Substitutions in a minibinder against a CENP-V/GFA domain-containing protein

The target is a CENP-V/GFA domain-containing protein from Agaricineae.

Target sequence: MSSSSSSSSPKVRKGSCLCQAIKYEVTGEPITFRICHCGNCKKASGSSFMSNLFFTGKQIRILTGEDKMKFYPDRNTSSGHALNRHFCTECGSNVFLTPTSPQAIAKDVKIVTTGTLDDPFSTPVKAELFPEQKADWVVGIHVQPSKPKL

Starting binder sequence: GLVPEEIVLEYAKEIWFEVMHYEATDEELRAFMEDVEANGYTFDADTDDELDRQLRRAFRAFLRRQQ

Folding the sequences together gives this model.
Amino acid sequence: MSSSSSSSSPKVRKGSCLCQAIKYEVTGEPITFRICHCGNCKKASGSSFMSNLFFTGKQIRILTGEDKMKFYPDRNTSSGHALNRHFCTECGSNVFLTPTSPQAIAKDVKIVTTGTLDDPFSTPVKAELFPEQKADWVVGIHVQPSKPKL
Amino acid sequence: GLVPEEIVLEYAKEIWFEVMHYEATDEELRAFMEDVEANGYTFDADTDDELDRQLRRAFRAFLRRQQ
Repeated sequence: MSSSSSSSSPKVRKGSCLCQAIKYEVTGEPITFRICHCGNCKKASGSSFMSNLFFTGKQIRILTGEDKMKFYPDRNTSSGHALNRHFCTECGSNVFLTPTSPQAIAKDVKIVTTGTLDDPFSTPVKAELFPEQKADWVVGIHVQPSKPKL
Repeated sequence: GLVPEEIVLEYAKEIWFEVMHYEATDEELRAFMEDVEANGYTFDADTDDELDRQLRRAFRAFLRRQQ
């Protein structure tokens, strides 16, 4: 094992809640980066949108504070299945979201809120979800070019 | 007017992601489009809102049939 030709080790990025009770790592690049303007995401974040990196659960490791994390099963969803919104019980930070449809569980979907990710990432925003609910004053979100619509 | 299939597919991909929280595979999109055809859905829309409503209705019916 003297070769240094391993040139593609997955990058590890660290994240944490506001009070630092929860600490986690993500390994590798996210599947996609999406901004969500729906009302539920606005209420959960206390912001005009929620900023979400999509991973598989195997890419995420909770280092400390899993016992300080609880989730709210948000059943007001289009899929008919709850979206579990995970938060720190000490400080309220929303850290993860996990969809619970059988299809999403089979895909091992786990979503990280970018505000809790401490290390920088370069993944561009792929798309905005629920853009019709975007507040008029929200400008300057740089989204990758999309195909023309009607 | 009747919406070209490639535009329908682009809208369907976005609706799939909003509902399911993951990107549909080509196989999953094909299954949806086959269900659309088998159940007589047509997408005749002049605005984004019209197409969105038509597709969401078709997609909800598709998901129900998958159960």

All structures and binding effects described here are computed, and none has been measured.

The first design makes Y11W in the binder's first helix, where tyrosine rests on target K149 and hydrogen-bonds to the backbone of target L150. It is predicted to bind worse than the start, which remains the current lead. Tryptophan lies against target K147 and P148 and bonds to the P148 backbone, while binder I7 also meets P148. The larger ring may favor a less suitable arrangement of this target loop.

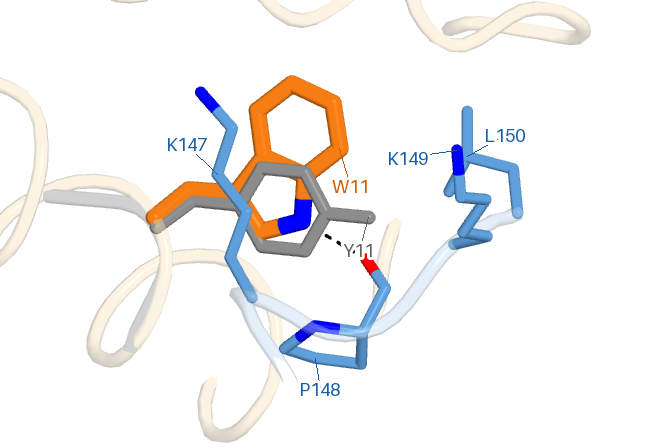
Y11W beside target K147, P148, K149 and L150, with the old side chain gray, the new one orange and target residues blue. Each close-up shows one of several predicted models, with close polar atoms joined by dashes; the description keeps to bonds found in a majority of the models.

Next come M20L and E28N together. Binder M20 lies against target Q103, and E28, in the second helix, grazes target K107. The pair is predicted to bind far worse. The model cannot place this binder reliably, so the loss cannot be traced to either substitution.

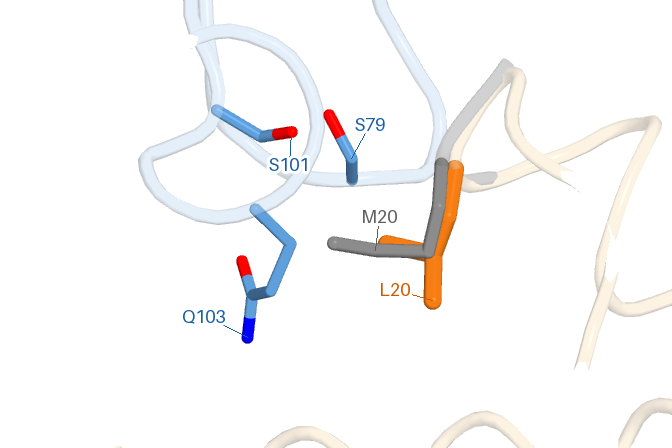
M20L with target S79, S101 and Q103.

E28Q alone replaces the glutamate near target K107 with an amide of similar size. This design is predicted to bind worse. Q28 makes no lasting contact, and although the binder gains contacts with target K147 and P148, M20 leaves target Q103 and E23 loses its salt bridge to target R34. The negative charge may help position this part of the binder.

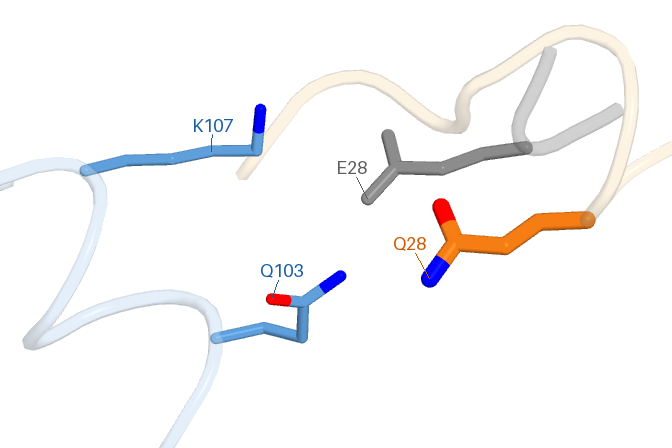
E28Q with target Q103 and K107.

E28S puts a small hydroxyl side chain in place of that same glutamate near target K107. Predicted binding is worse. Serine keeps no hold on the target, and despite new contacts with target P148, binder F17 and M20 part from target L129 and Q103, respectively. Both neutral replacements tested alone suggest that the charge matters more than its faint contact implies.

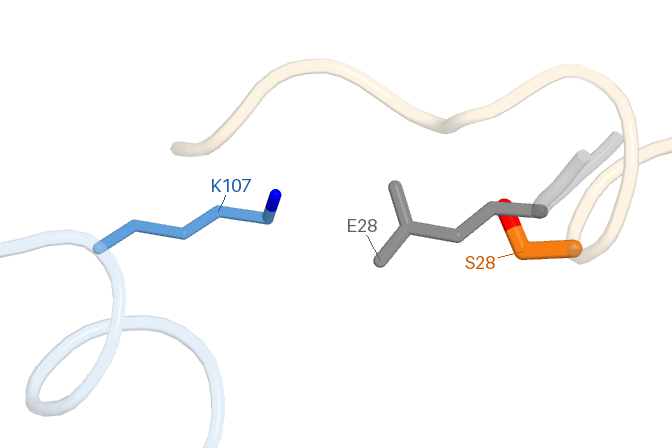
E28S with target K107.

Y22D changes the loop after the binder's first helix, where tyrosine lies across target Q103, A104 and K107. The result is predicted to bind worse. Aspartate keeps A104 and K107 and forms a salt bridge with the lysine, but gives up Q103. Binder E23 gains a backbone hydrogen bond to K107 while losing target R34. The new charge pair apparently cannot repay the loss of a broad ring and an existing salt bridge.

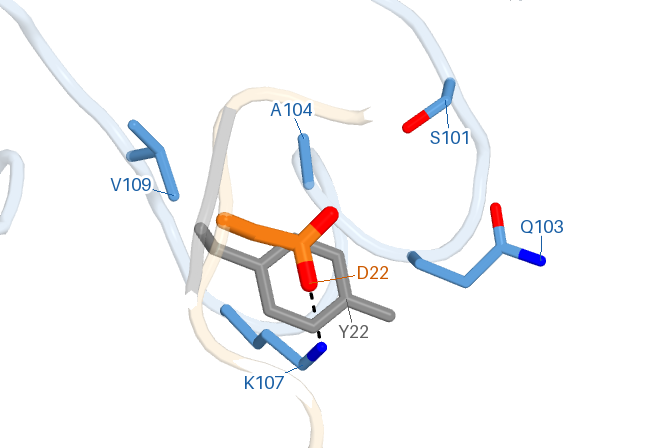
Y22D with target Q103, A104 and K107.

The next design combines V3I, in a binder loop touching target L150, with Y22Q at the ring covering target Q103, A104 and K107. It is predicted to bind far worse. No dependable bound arrangement emerges. Losing the tyrosine is a plausible cause, but its effect is not separated from that of V3I.

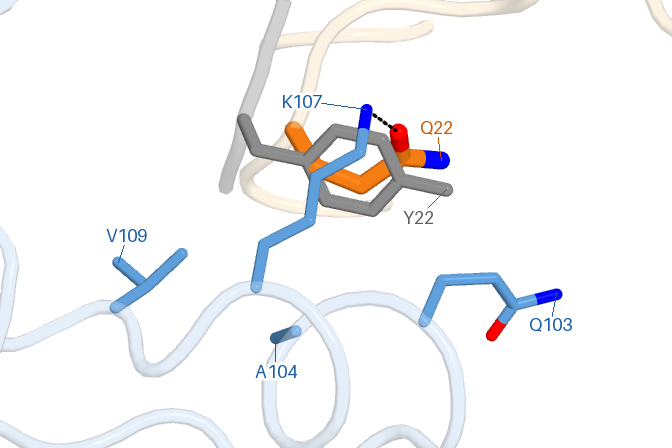
Y22Q with target Q103, A104, K107 and V109.

F17P replaces a first-helix phenylalanine nestled among target T32, R34, F54 and L129. Binding is expected to be worse. Proline retains R34 and L129, while binder Y22 picks up target V109 and binder E23 reaches target T32. Proline fills less space and lacks the backbone hydrogen a helix uses, so both packing and helix stability may suffer.

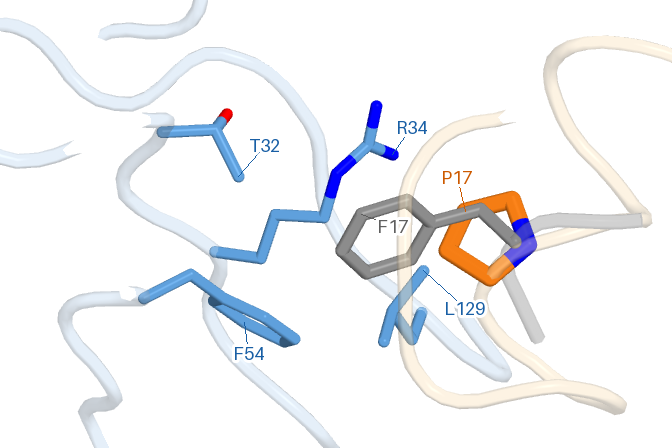
F17P with target T32, R34, F54 and L129.

Y22H arrives with D48Y. Binder Y22 covers target Q103, A104 and K107, while D48, in the third helix, only brushes target L150. Together they are predicted to bind far worse. The modelled complex is too uncertain to show which substitution is responsible.

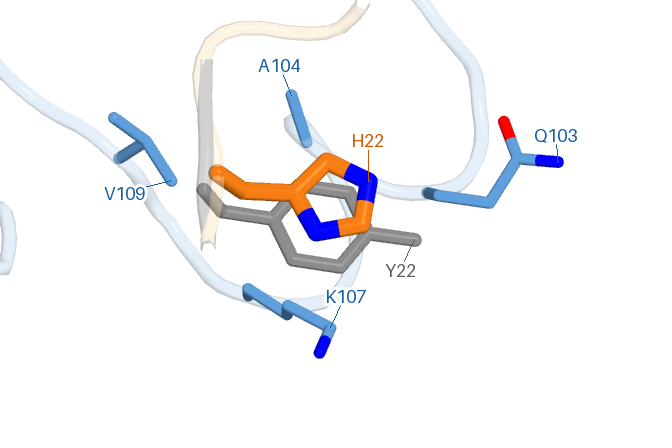
Y22H with target Q103, A104, K107 and V109.

H21L alters a binder loop residue that sits against target L83 and P99. This design is predicted to bind better and becomes the current lead, so H21L is carried forward. Leucine keeps those partners and also reaches target F54. The patch is nonpolar, and it probably suits a hydrocarbon side chain better than histidine, whose nitrogens are costly to bury without hydrogen-bond partners.

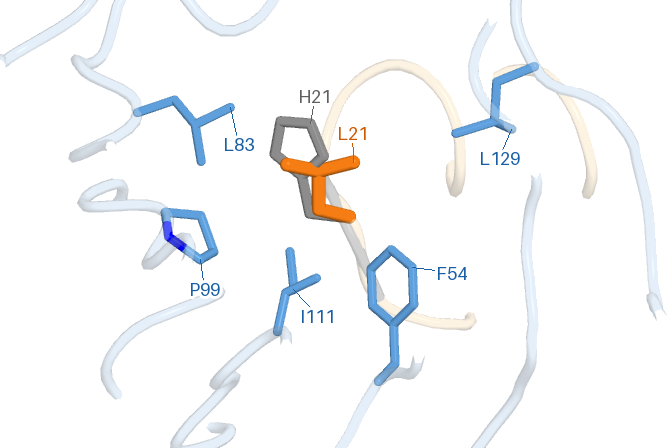
H21L with target F54, L83 and P99.

On this background, E14D is paired with T42V. Binder E14, in the first helix, forms a salt bridge with target R34, whereas loop residue T42 has no regular target partner. Predicted binding is about the same, and neither substitution is kept. D14 pairs with target K147 instead, and V42 stays out of contact. One salt bridge may simply stand in for another.

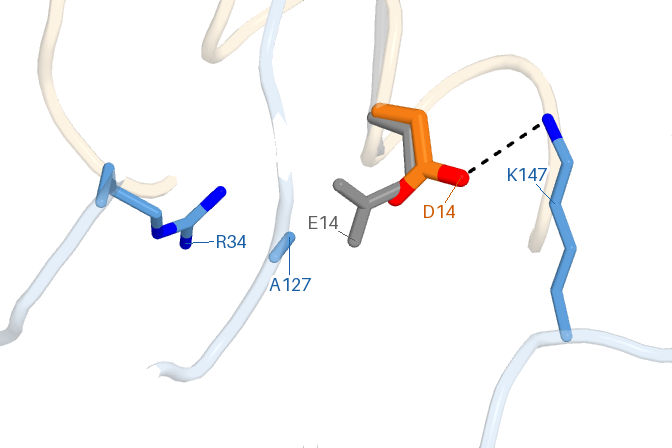
E14D, from the design with T42V, beside target R34, A127 and K147.

E14D by itself shortens the acid that pairs with target R34. It is predicted to bind about as well as the current lead, which stays. This time D14 pairs with target K149, suggesting that an acid here can use any of several nearby positive charges.

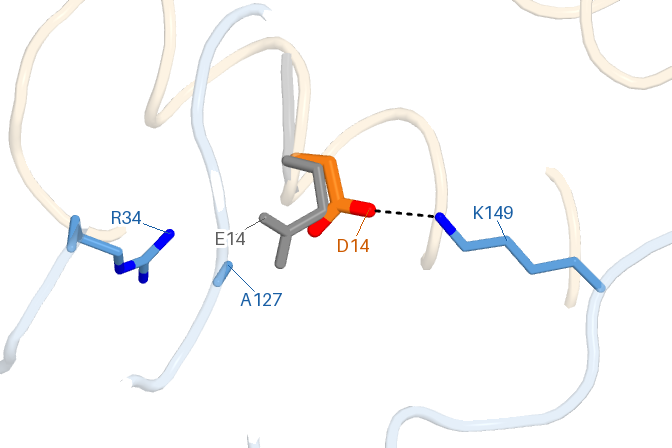
E14D with target R34, A127 and K149.

R30A trims a second-helix arginine that has no persistent contact with the target. The prediction is essentially unchanged, and the current lead stands. Alanine makes no contact either, consistent with a side chain that contributes little to the interface.

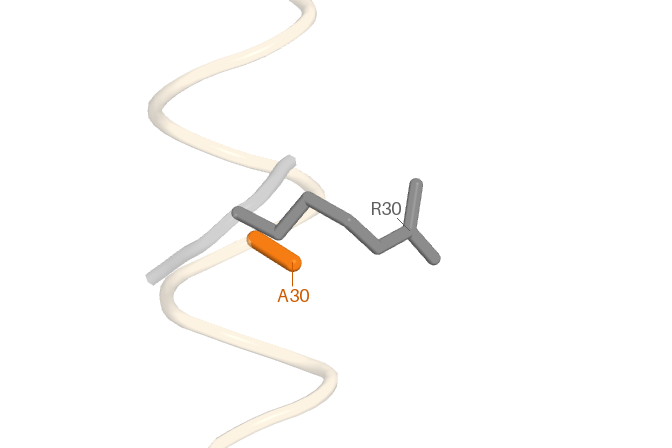
R30A, with no target residue near enough to draw.

V19Q replaces a first-helix valine tucked against target S78 and S79. The design is predicted to bind worse. Glutamine hydrogen-bonds to S78 but loses the packing. Elsewhere, binder D48 gains a salt bridge to target K149, while E28 loses one that it makes with target K107 in the current lead. A compact fit may be worth more here than a hydrogen bond from a flexible side chain.

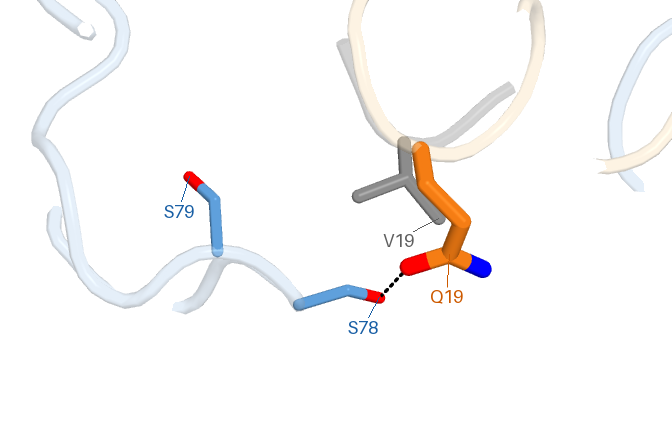
V19Q with target S78 and S79.

D52R reverses the charge of a third-helix residue with no stable target contact. Predicted to bind better, this design becomes the current lead, carrying H21L and D52R. Arginine lies against target P131, and binder R56 forms a salt bridge with target E132. These gains seem to outweigh the costs: R52 is near the positive target K149, binder D49 is near the negative E132, and binder E28 loses its bridge to target K107.

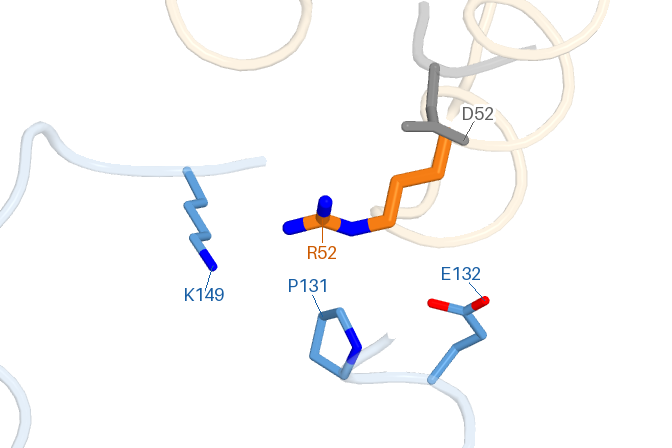
D52R with target P131, E132 and K149.

R64K exchanges one positive residue for another late in the third helix, where arginine has no steady partner on the target. Modelled binding stays about level, and the substitution is not retained. Lysine also remains off the interface, which likely explains the tolerance.

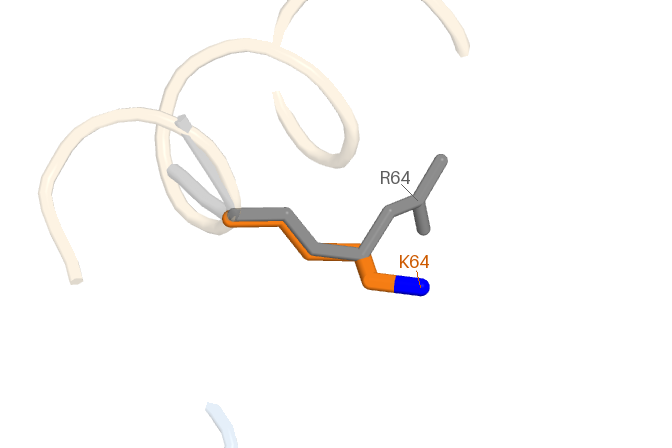
R64K, with no target residue near enough to draw.

Y11F and Y22H change two binder tyrosines at once. Y11 touches target K149 and bonds to the L150 backbone, while Y22 spans target Q103, A104 and K107. This combination is predicted to bind worse. Lacking the hydroxyl, F11 only skims target K147 and P148, and H22 loses A104, although binder D48 now bonds to the L150 backbone. Either reduced contact could account for the decline.

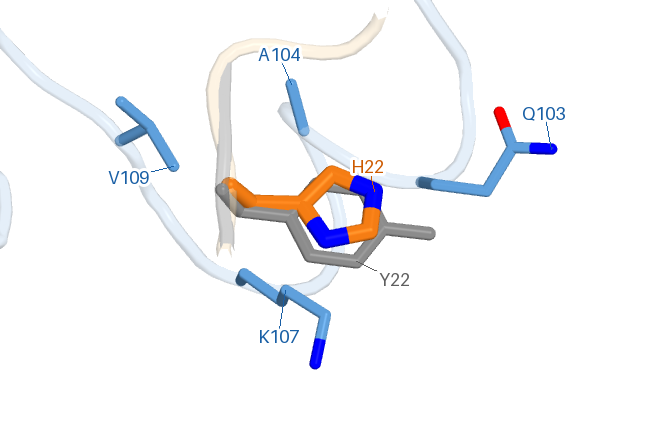
Y22H, from the design with Y11F, beside target Q103, A104 and K107.

R52E puts an acid where the binder's arginine meets target P131 near K149. The design is predicted to bind worse, so R52 stays. Glutamate forms a salt bridge with target K147 but leaves P131, and binder E10 and Y11 shift toward target P148. With both aspartate and glutamate behind arginine, reaching P131 appears more useful than complementing the nearby lysines.

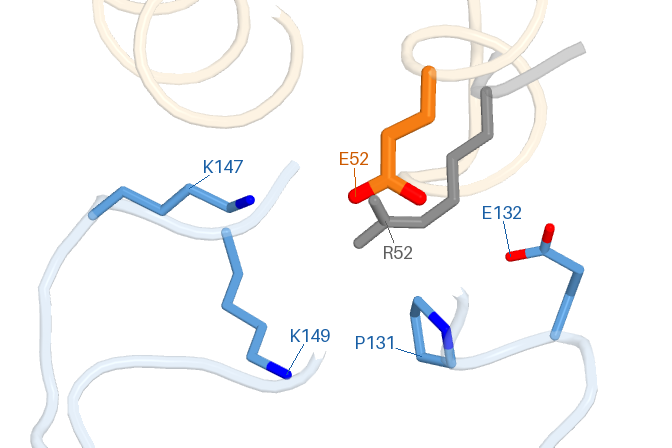
R52E with target P131, E132, K147 and K149.

R30A is now combined with A61G in the third helix, and neither original residue holds a contact with the target. The pair is predicted to bind better, and both substitutions join the current lead. Neither new residue engages the target, so the contacts do not explain the gain. R30A made little difference in an earlier lead, which hints at a role for A61G, but that substitution is not tested alone.

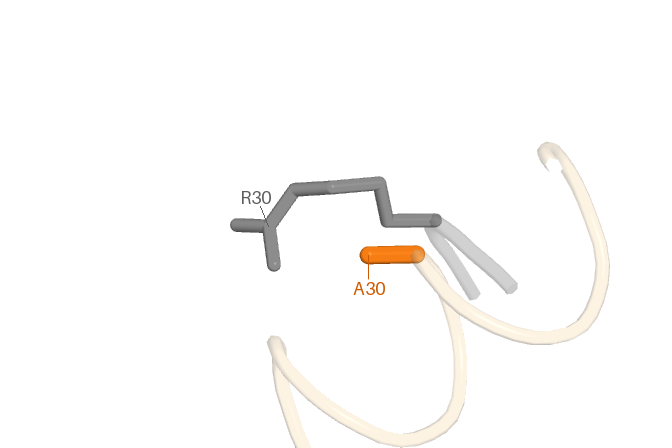
R30A, from the design with A61G, with no target residue near enough to draw.

L21G removes the binder side chain that rests on target F54, L83 and P99. This design is predicted to bind far worse than the current lead. Glycine makes only glancing contact with target F54 and V109. It probably leaves the nonpolar patch uncovered and may also loosen the binder's loop.

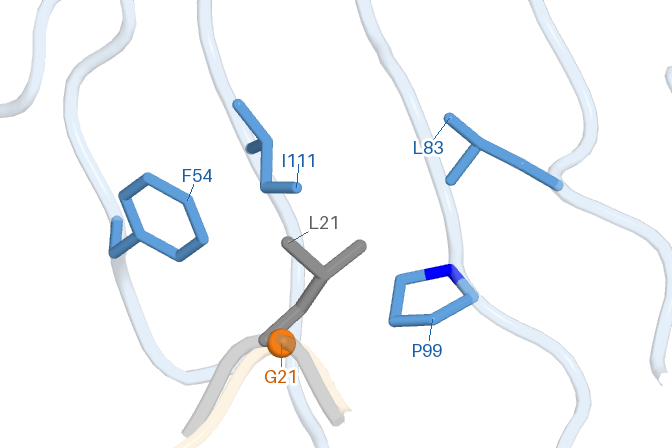
L21G with target F54, L83, P99 and I111.

The best design overall carries H21L, R30A, D52R and A61G. It is predicted to bind far better than the start, and its interface is modelled with confidence.

Final binder sequence: GLVPEEIVLEYAKEIWFEVMLYEATDEELAAFMEDVEANGYTFDADTDDELRRQLRRAFRGFLRRQQ

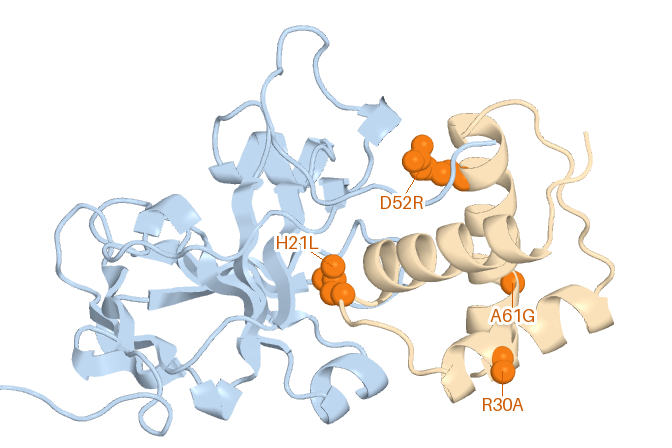
The whole final complex, with the target pale blue, the binder pale orange and side chains that differ from the start as orange spheres.

Against this target, the predictions favor an interface centered on the binder's first helix and the loop after it. They prefer an aromatic ring at 17 against target T32, R34, F54 and L129, a compact valine at 19 against target S78 and S79, a nonpolar leucine at 21 against target F54, L83 and P99, and tyrosine at 22 across target Q103, A104 and K107. Around that center, they favor tyrosine at 11 beside the target's C-terminal loop, glutamate at 28, and arginine at 52 on target P131. The best design also pairs binder E23 with target R34 and binder R56 with target E132.

The predictions argue against glycine at 21, proline at 17, tryptophan at 11, replacing the tyrosine at 22 and neutralizing the acid at 28. They also discourage giving up close packing for a new hydrogen bond or salt bridge, a trade that lowers predicted binding at binder positions 19, 22 and 52.